# Binding a YgjP-like metallopeptidase domain: one strand, one helix and the loop between them

## The target and its site

Q: What is the target?

A: It is a YgjP-like metallopeptidase domain-containing protein from Campylobacterota, a relative of the zinc-dependent peptidases. The sequence may be one domain of a longer protein.

Target sequence: MNGILPQYTHIVKPALRHTYLSFDETGNLIIKSPGVSQRYIEQLLLKKANWISRSRKKILQKKGKAPDFAEVSELYYKGVSYPLKMISHKKQRTELCFEEEVFFLFSNRYDTSLFQKHIDRFYKKEAEIYLPKLVERYAQQMLLFPREIRFRKTKRQWGSCSGKNMLSFNTMLMKLPEDVIEYVVVHELAHIRYKHHRKDFWKLVESHMPGYKECIKELHSYTT

Q: Where does the binder sit, and what does it look like at the outset?

A: The site combines a helix (K124, E128, P132, E136, Q140), a loop (L143, F145, P146, R147) and a strand (E148, I149, R150, F151). The binder is a small protein of 64 residues.

Starting binder sequence: SSDKVKSLEIHSFKVKRSDGDEKEYFPLQINFESGEVIVLSFDNRKEVEDAYELVKKLSGLILN

In silico complex, binder last:
Amino acid sequence: MNGILPQYTHIVKPALRHTYLSFDETGNLIIKSPGVSQRYIEQLLLKKANWISRSRKKILQKKGKAPDFAEVSELYYKGVSYPLKMISHKKQRTELCFEEEVFFLFSNRYDTSLFQKHIDRFYKKEAEIYLPKLVERYAQQMLLFPREIRFRKTKRQWGSCSGKNMLSFNTMLMKLPEDVIEYVVVHELAHIRYKHHRKDFWKLVESHMPGYKECIKELHSYTT
Amino acid sequence: SSDKVKSLEIHSFKVKRSDGDEKEYFPLQINFESGEVIVLSFDNRKEVEDAYELVKKLSGLILN
Repeated sequence: MNGILPQYTHIVKPALRHTYLSFDETGNLIIKSPGVSQRYIEQLLLKKANWISRSRKKILQKKGKAPDFAEVSELYYKGVSYPLKMISHKKQRTELCFEEEVFFLFSNRYDTSLFQKHIDRFYKKEAEIYLPKLVERYAQQMLLFPREIRFRKTKRQWGSCSGKNMLSFNTMLMKLPEDVIEYVVVHELAHIRYKHHRKDFWKLVESHMPGYKECIKELHSYTT
Repeated sequence: SSDKVKSLEIHSFKVKRSDGDEKEYFPLQINFESGEVIVLSFDNRKEVEDAYELVKKLSGLILN
């Protein structure tokens, strides 16, 4: 049963009506189901084997995954993948810098949680410099002005617009190509006019970004 | 230009940074009868209000 089947995490949620297959960002299979037999799960996995294989490959091919800090690591910045090199130093302070198209992480210890914190801070600082300029430019062009913009790291969204026209941008936007970042900005500004995704919304987006469909496709090749 | 100002609107929006720093911008939108639109951005409320009154005075626009 276990030697032929893909490895998986099984989560039983008795209130579910259906069995759901999904993947985490590292390609691990997650099964959420009601109380069903292990035989049912095994038969489902065999039936869906081709879908599982294709889906895992797509997830492993996504750009901008969090680094594992092993021998070869990389970080995306404005659509380009750059090497992440970890360098031992004697200072107690961990530092991340971007020089000569390389990210250098200086530390006196191996602590992946600490490393990720510095990476998150880099993206946040870059977002807080880059995105306000972009929002101001497109707000003026579109004549759509938010009440407020904020920056935060989130797991599921690149941006959002509240009913009161408060925009929130994921700091991980700085991984994306510049034109894709611009698309996300235009998308959230367009929500000032339309709180939906019907044809009027997309006509507005297209009028300011004719190539928006290619931006959507590119956006989907990245993980938050 | 000889184009007449149709209307004026002051907008405001805030940029909130994660360290609690907050900056507010005040775009002044100037709509002309021709359909042309000009936006001037300010980072001080007093300055945008002064600009609003100046444009109003120079254009002869009466706003209630």

Binder strand 1 runs beside the target strand: K14 pairs through its backbone with R147 and I149, V15 packs on P132, I149 and F151, and F13 covers P146 and R147. The loop that follows carries K16, close to E148 and R150, then R17 and S18, both at E128. Strands 2 and 3 face the helix and F145, with P27, V37, V39 and S41 in contact. Structures and effects on binding alike come from a prediction model; none has been tested in a laboratory. "The incumbent" below means the best design so far, and each mutant is compared with it.

## Strand 2, strand 1 and the loop after it

Q: Is Y25I expected to increase the affinity of the binder for the target?

A: Yes, an increase is expected, and the mutant becomes the incumbent. Y25, on strand 2, has no steady contact with the target. I25 packs on the target's E136. The gain probably comes from this new contact, made by a side chain that is smaller and fully apolar.

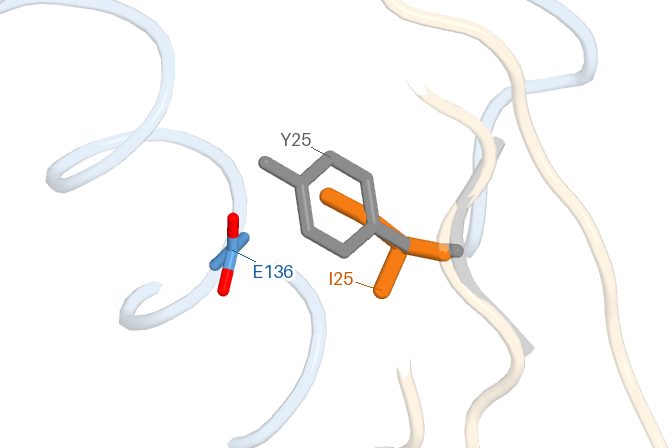
Y25I beside the target's E136, with the old side chain in gray, the new one in orange and the target's residues in blue. Here and below, any dashes link polar atoms that lie close in one sampled model; a bond that most other predictions lack is treated as absent in the text.

Q: How does K16E change affinity for the target?

A: Probably lowers it, by a large margin, so K16 stays. In the loop after strand 1, K16 forms a salt bridge with the target's E148, packs on E148 and R150, and pairs through its backbone with I149. It does so despite having the like-charged R150 nearby. With E16 the model finds no dependable placement for the binder, so new contacts cannot be read. The likely problem is charge: a negative side chain now faces the negative E148.

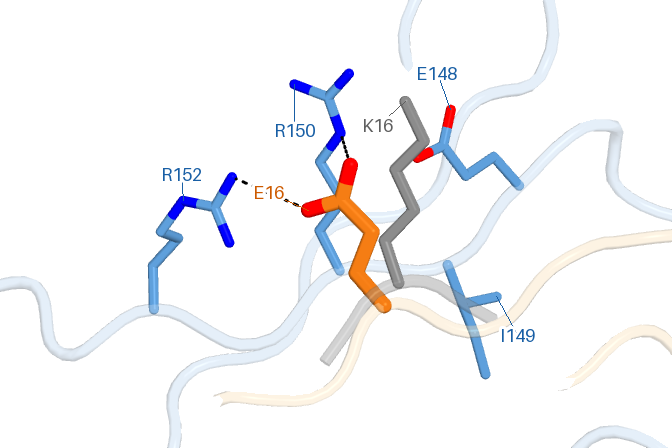
K16E with the target's E148, I149, R150 and R152.

Q: Should R17H be considered a gain-of-binding variant?

A: No, predicted binding is neutral, and the incumbent keeps R17. This loop residue packs on the target's E128, and its side chain hydrogen-bonds to the E128 backbone. H17 still packs there and hydrogen-bonds to E128 itself, while F13 picks up a contact with F145. One polar contact appears to stand in for another, which would fit the level result.

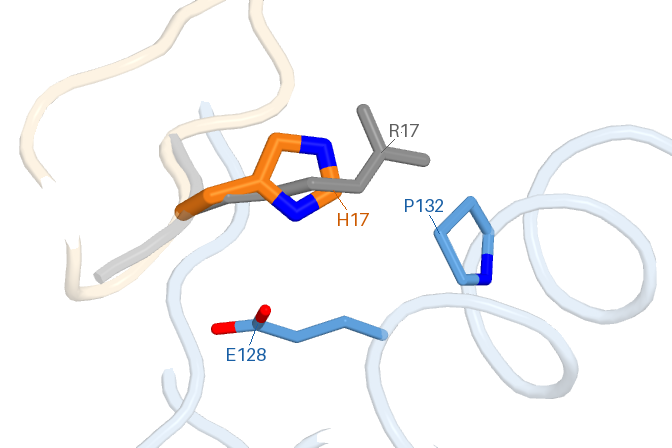
R17H with the target's E128 and P132.

Q: After V15N, does the binder bind the target more or less avidly?

A: Far less avidly, the model suggests, and V15 is retained. On strand 1, V15 packs on the target's P132, I149 and F151, an apolar pocket. N15 leaves the model without a trustworthy complex. A polar side chain is probably a poor match for these three apolar neighbours.

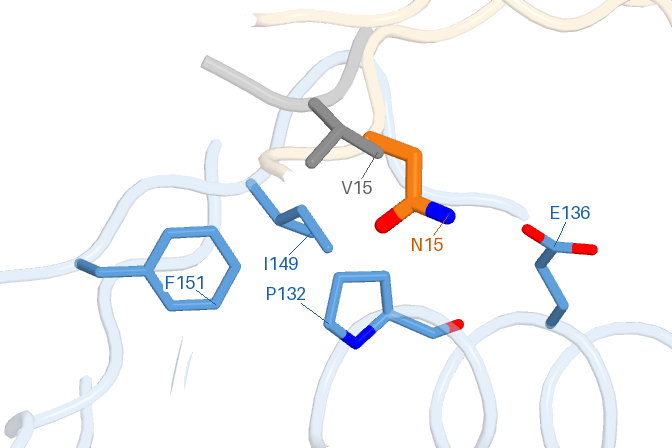
V15N, laid onto the earlier design's pose, with the target's P132, E136, I149 and F151.

## The loop at K16 to S18 and its neighbours

Q: Is the double replacement H11Y, S18E expected to increase the affinity of the binder for the target?

A: No; a large decrease is expected, and neither replacement is carried forward. H11, on strand 1, packs on the target's F145. S18, in the loop, packs on K124 and hydrogen-bonds to E128 through both backbone and side chain. The mutant has no reliable predicted pose. E18 would put a negative charge beside E128, a plausible source of trouble, but the two changes arrive together and the blame cannot be divided.

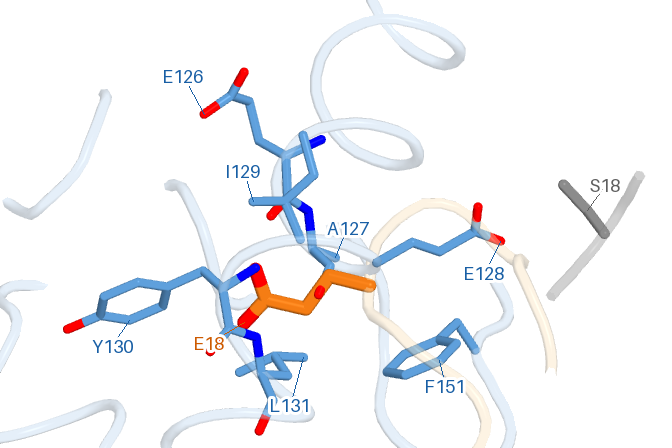
S18E, laid onto the earlier design's pose, with the target's E126 to L131 and F151.

Q: How does the pair R17K, Q29Y change affinity for the target?

A: Probably lowers it, and strongly; the incumbent stands. R17 holds the target's E128 as before, while Q29, on strand 2, makes only marginal contact with L143 and F145. The model cannot place this mutant with confidence. K17 keeps the positive charge, whereas Y29 is a much larger side chain, but this mutant alone does not show which replacement does the harm.

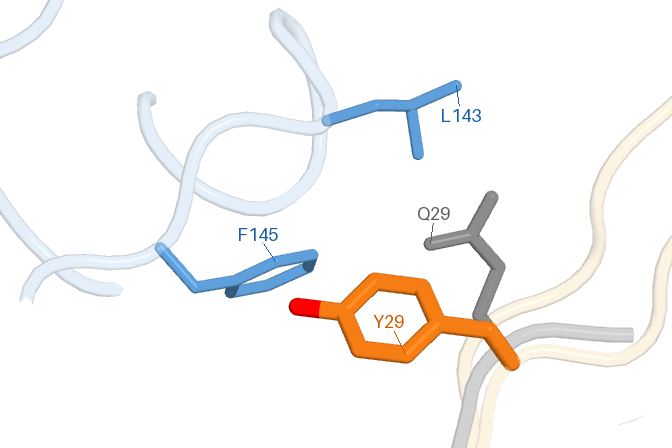
Q29Y, laid onto the earlier design's pose, with the target's L143 and F145.

Q: Should K16W be considered a gain-of-binding variant?

A: No, it is predicted to lose binding heavily, and K16 remains. The lysine's salt bridge with the target's E148 has no equivalent in tryptophan, which is bulky and uncharged. No firm pose emerges for W16. As with E16, the loss of a positive charge next to E148 is a reasonable suspect.

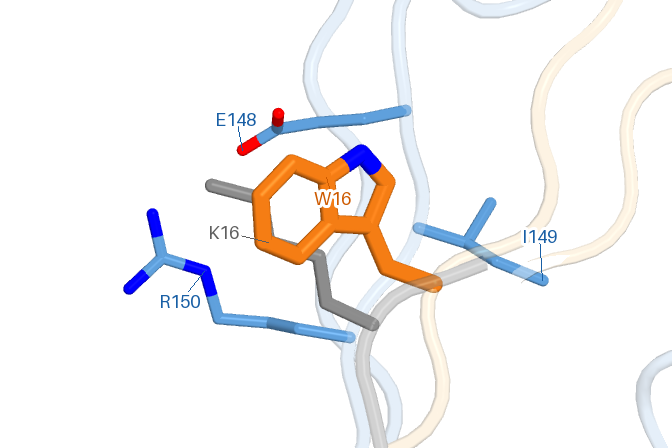
K16W with the target's E148, I149 and R150.

Q: After K14D and V15I together, does the binder bind the target more or less avidly?

A: Less avidly, by the model's reckoning, so both originals stay. K14 pairs through its backbone with the target's R147 and I149, and its side chain packs on E148. V15 fills the space by P132, I149 and F151. The mutant's pose is too uncertain to interpret. D14 brings a negative charge towards E148, which probably hurts, while I15 remains apolar; still, the pair is not separated here.

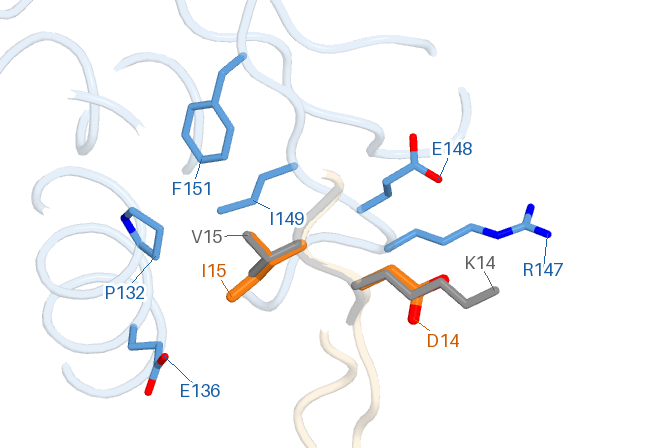
K14D and V15I with the target's P132, E136, R147, E148, I149 and F151.

## Strand 3, strand 2 and strand 1

Q: Is V39Q expected to increase the affinity of the binder for the target?

A: No; a large decrease is expected, and V39 is kept. It sits on strand 3 and, in the incumbent, packs on the target's Q140. Q39 yields no pose worth trusting. Glutamine is longer and polar, so it may fit less well in a place that holds a compact apolar side chain.

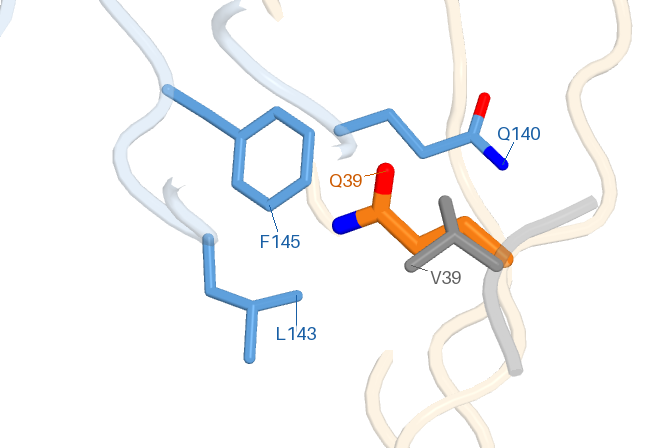
V39Q, laid onto the earlier design's pose, with the target's Q140, L143 and F145.

Q: How does Q29I change affinity for the target?

A: Probably lowers it, again by a wide margin, and Q29 stays. On strand 2, Q29 only grazes the target's L143 and F145. An apolar residue might look welcome beside two apolar ones, yet the model loses confidence in the complex with I29. The contacts do not explain why.

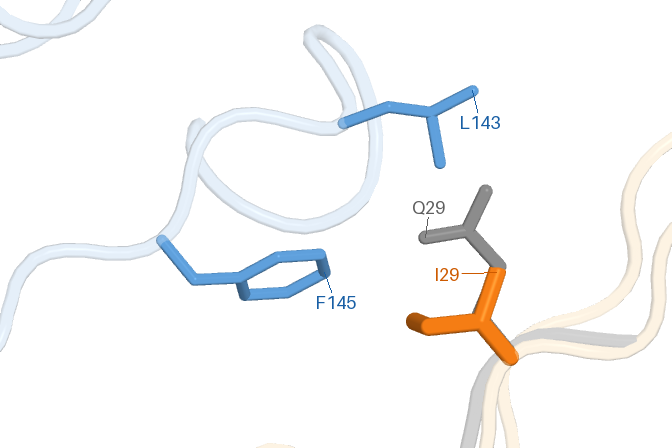
Q29I, laid onto the earlier design's pose, with the target's L143 and F145.

Q: Should K14N be considered a gain-of-binding variant?

A: No, it is predicted to lose binding badly, and the incumbent is unchanged. K14 is the strand 1 residue whose backbone pairs with the target's R147 and I149 and whose side chain rests on E148. With N14 the predicted complex is no longer dependable. Asparagine is shorter and uncharged, so it probably gives E148 a weaker partner.

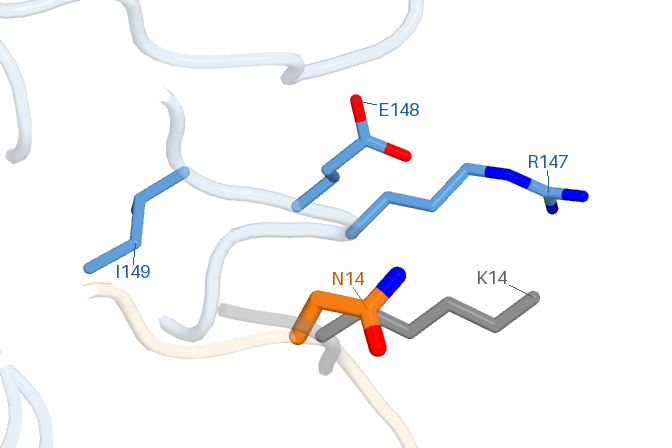
K14N, laid onto the earlier design's pose, with the target's R147, E148 and I149.

## F13, K16 and the start of strand 2

Q: After F13M and K16L together, does the binder bind the target more or less avidly?

A: Less avidly, according to the prediction, and neither replacement is kept. F13, on strand 1, packs on the target's P146 and R147, and K16 holds E148 by charge. The mutant has no clear pose. M13 is still apolar, while L16 gives up the positive charge; that second loss may matter more, though this pair cannot prove it.

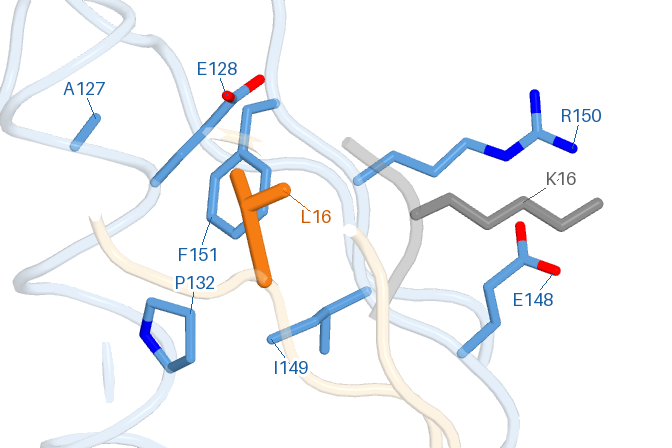
K16L, laid onto the earlier design's pose, with the target's A127, E128, P132 and E148 to F151.

Q: Is the pair K16L, I25E expected to increase the affinity of the binder for the target?

A: No; a large decrease is expected, and the incumbent keeps K16 and I25. L16 again removes the charge that faces the target's E148. E25 replaces the isoleucine that packs on E136 with an acid, so two negative charges would meet. Either change could plausibly contribute to the unreliable pose, and the mutant does not tell them apart.

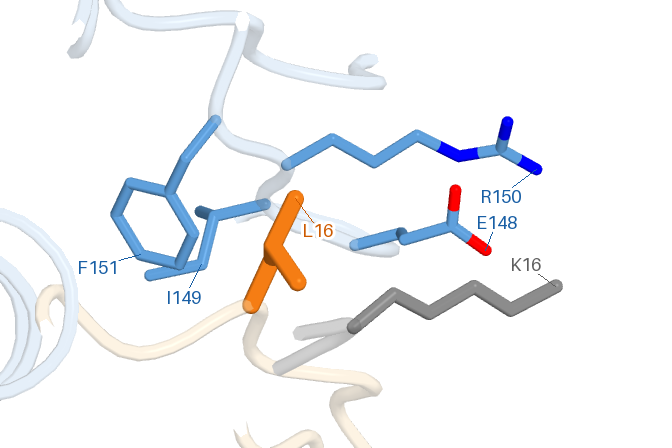
K16L, laid onto the earlier design's pose, with the target's E148, I149, R150 and F151.

Q: How does the pair S2F, K23L change affinity for the target?

A: Probably raises it, and both replacements are carried forward. Neither S2, in a loop near the start of the chain, nor K23, on strand 2, has a steady contact with the target, and neither F2 nor L23 gains one. Elsewhere, F13 now also packs on the target's E136, while K16 loses its salt bridge with E148. The contacts do not clearly explain the gain, and it cannot be assigned to one of the two.

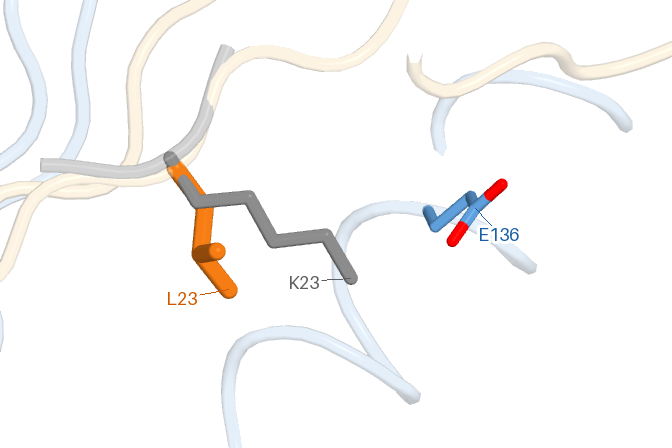
K23L with the target's E136.

## P27, F13, H11 and the E128 loop

Q: Should P27F be considered a gain-of-binding variant?

A: Yes, it is predicted to gain binding by a large margin, and it becomes the incumbent. P27, on strand 2, packs only on the target's F145. F27 packs on F145, E136 and Q140. Around it, F13 gains I149 but gives up R147, S41 adds packing on E136, and K16 no longer sits close to the like-charged R150. The larger aromatic side chain probably helps by covering more of the helix and the loop at once.

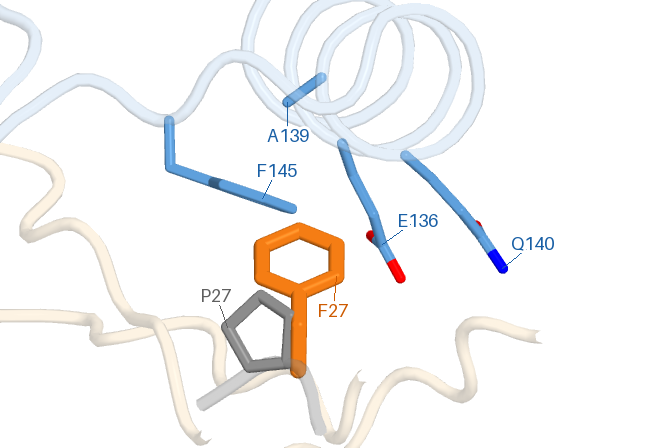
P27F with the target's E136, A139, Q140 and F145.

Q: After F13L, does the binder bind the target more or less avidly?

A: Apparently neither; predicted binding looks unchanged, and F13 stays. In the incumbent it packs on the target's V135, E136, P146 and I149. L13 keeps P146 and I149, drops V135 and E136, and adds E148, while V39 gains F145. Both side chains are sizeable and apolar, which may be what this strand 1 position needs.

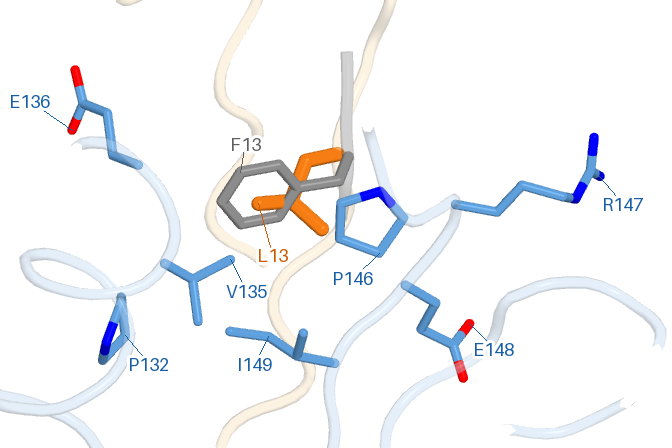
F13L with the target's P132, V135, E136 and P146 to I149.

Q: Is the pair H11L, S18G expected to increase the affinity of the binder for the target?

A: No; a decrease is expected, and H11 and S18 are retained. L11 still packs on the target's F145, and V39 now touches F145 too. G18 keeps the backbone hydrogen bond to E128 but, having no side chain to offer, loses the other one. That lost bond is a likely contributor, although H11L could also play a part.

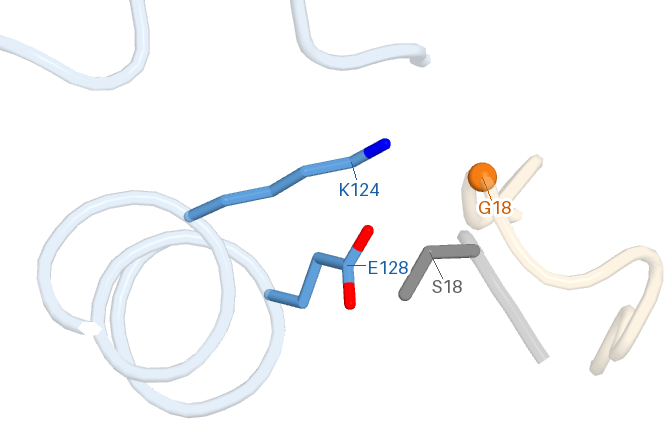
S18G with the target's K124 and E128.

Q: How does R17K change affinity for the target?

A: Probably leaves it unchanged, so the incumbent keeps R17. In this context the arginine packs on the target's E128 without a hydrogen bond, and K17 does the same. Both side chains are long and positively charged, which suits an acidic neighbour and may explain the tie.

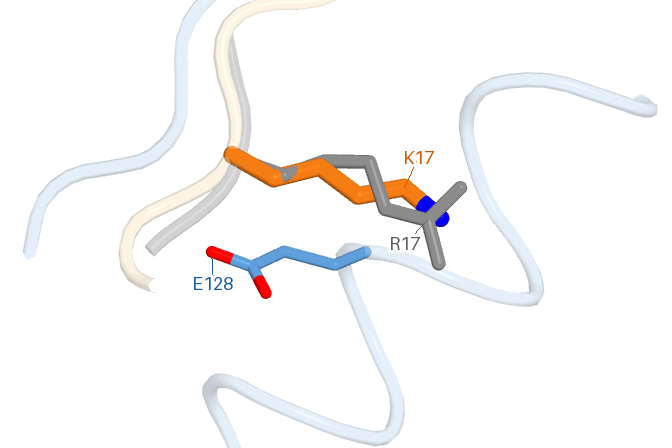
R17K with the target's E128.

## The best design

Q: Which design is best overall?

A: It is the P27F mutant, which also carries Y25I, S2F and K23L. It is predicted to bind far better than the starting design, and its modelled interface is confident.

Final binder sequence: SFDKVKSLEIHSFKVKRSDGDELEIFFLQINFESGEVIVLSFDNRKEVEDAYELVKKLSGLILN

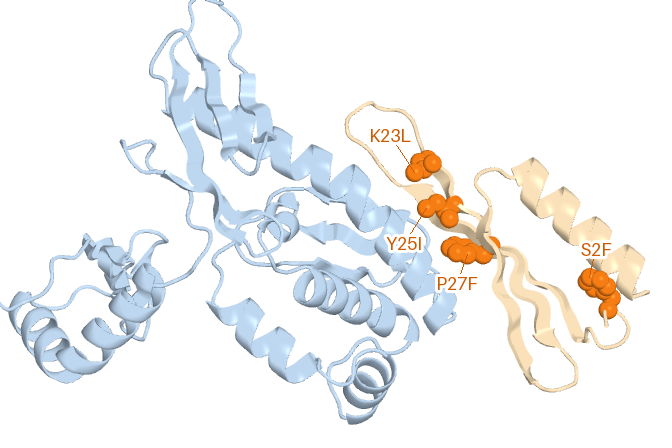
The whole final complex, target in pale blue and binder in pale orange, with the side chains that differ from the start as orange spheres.

## What this target wants from a binder

Q: Which positions carry the interface, and what does each need?

A: The predictions favor a strand 1 that pairs with the target's R147 and I149 and keeps a lysine at 14. V15 should stay apolar: asparagine is predicted to be very damaging, and isoleucine was never tried alone. Position 13 accepts phenylalanine or leucine; methionine appeared only alongside K16L.

Strand 2 offers the clearest gains. Isoleucine at 25 and phenylalanine at 27 bring apolar surface to E136, Q140 and F145. On strand 3, the compact, apolar V39 is favored over glutamine.

Q: What does the loop need?

A: Lysine at 16 is the safest choice, since glutamate and tryptophan each do badly alone and leucine does badly in both pairs that include it. Its salt bridge with E148 is not indispensable, however, because the S2F, K23L mutant improves without it. Position 17 is tolerant: arginine, histidine and lysine are predicted to be about equal. Serine at 18 looks worth keeping for its hydrogen bonds to E128, but both of its replacements came with a change at H11, so neither position is settled.

Q: What should be avoided?

A: Acids facing E128, E136 or E148 are a poor bet. K16E is the only one tested by itself; those at 14, 18 and 25 came in losing pairs. Q29 is also best left alone. Isoleucine there is predicted to be very harmful by itself, and tyrosine falls under suspicion because its partner, R17K, is neutral alone in a later design. Finally, S2F and K23L show that residues without steady target contact can still matter, for reasons the contacts leave open.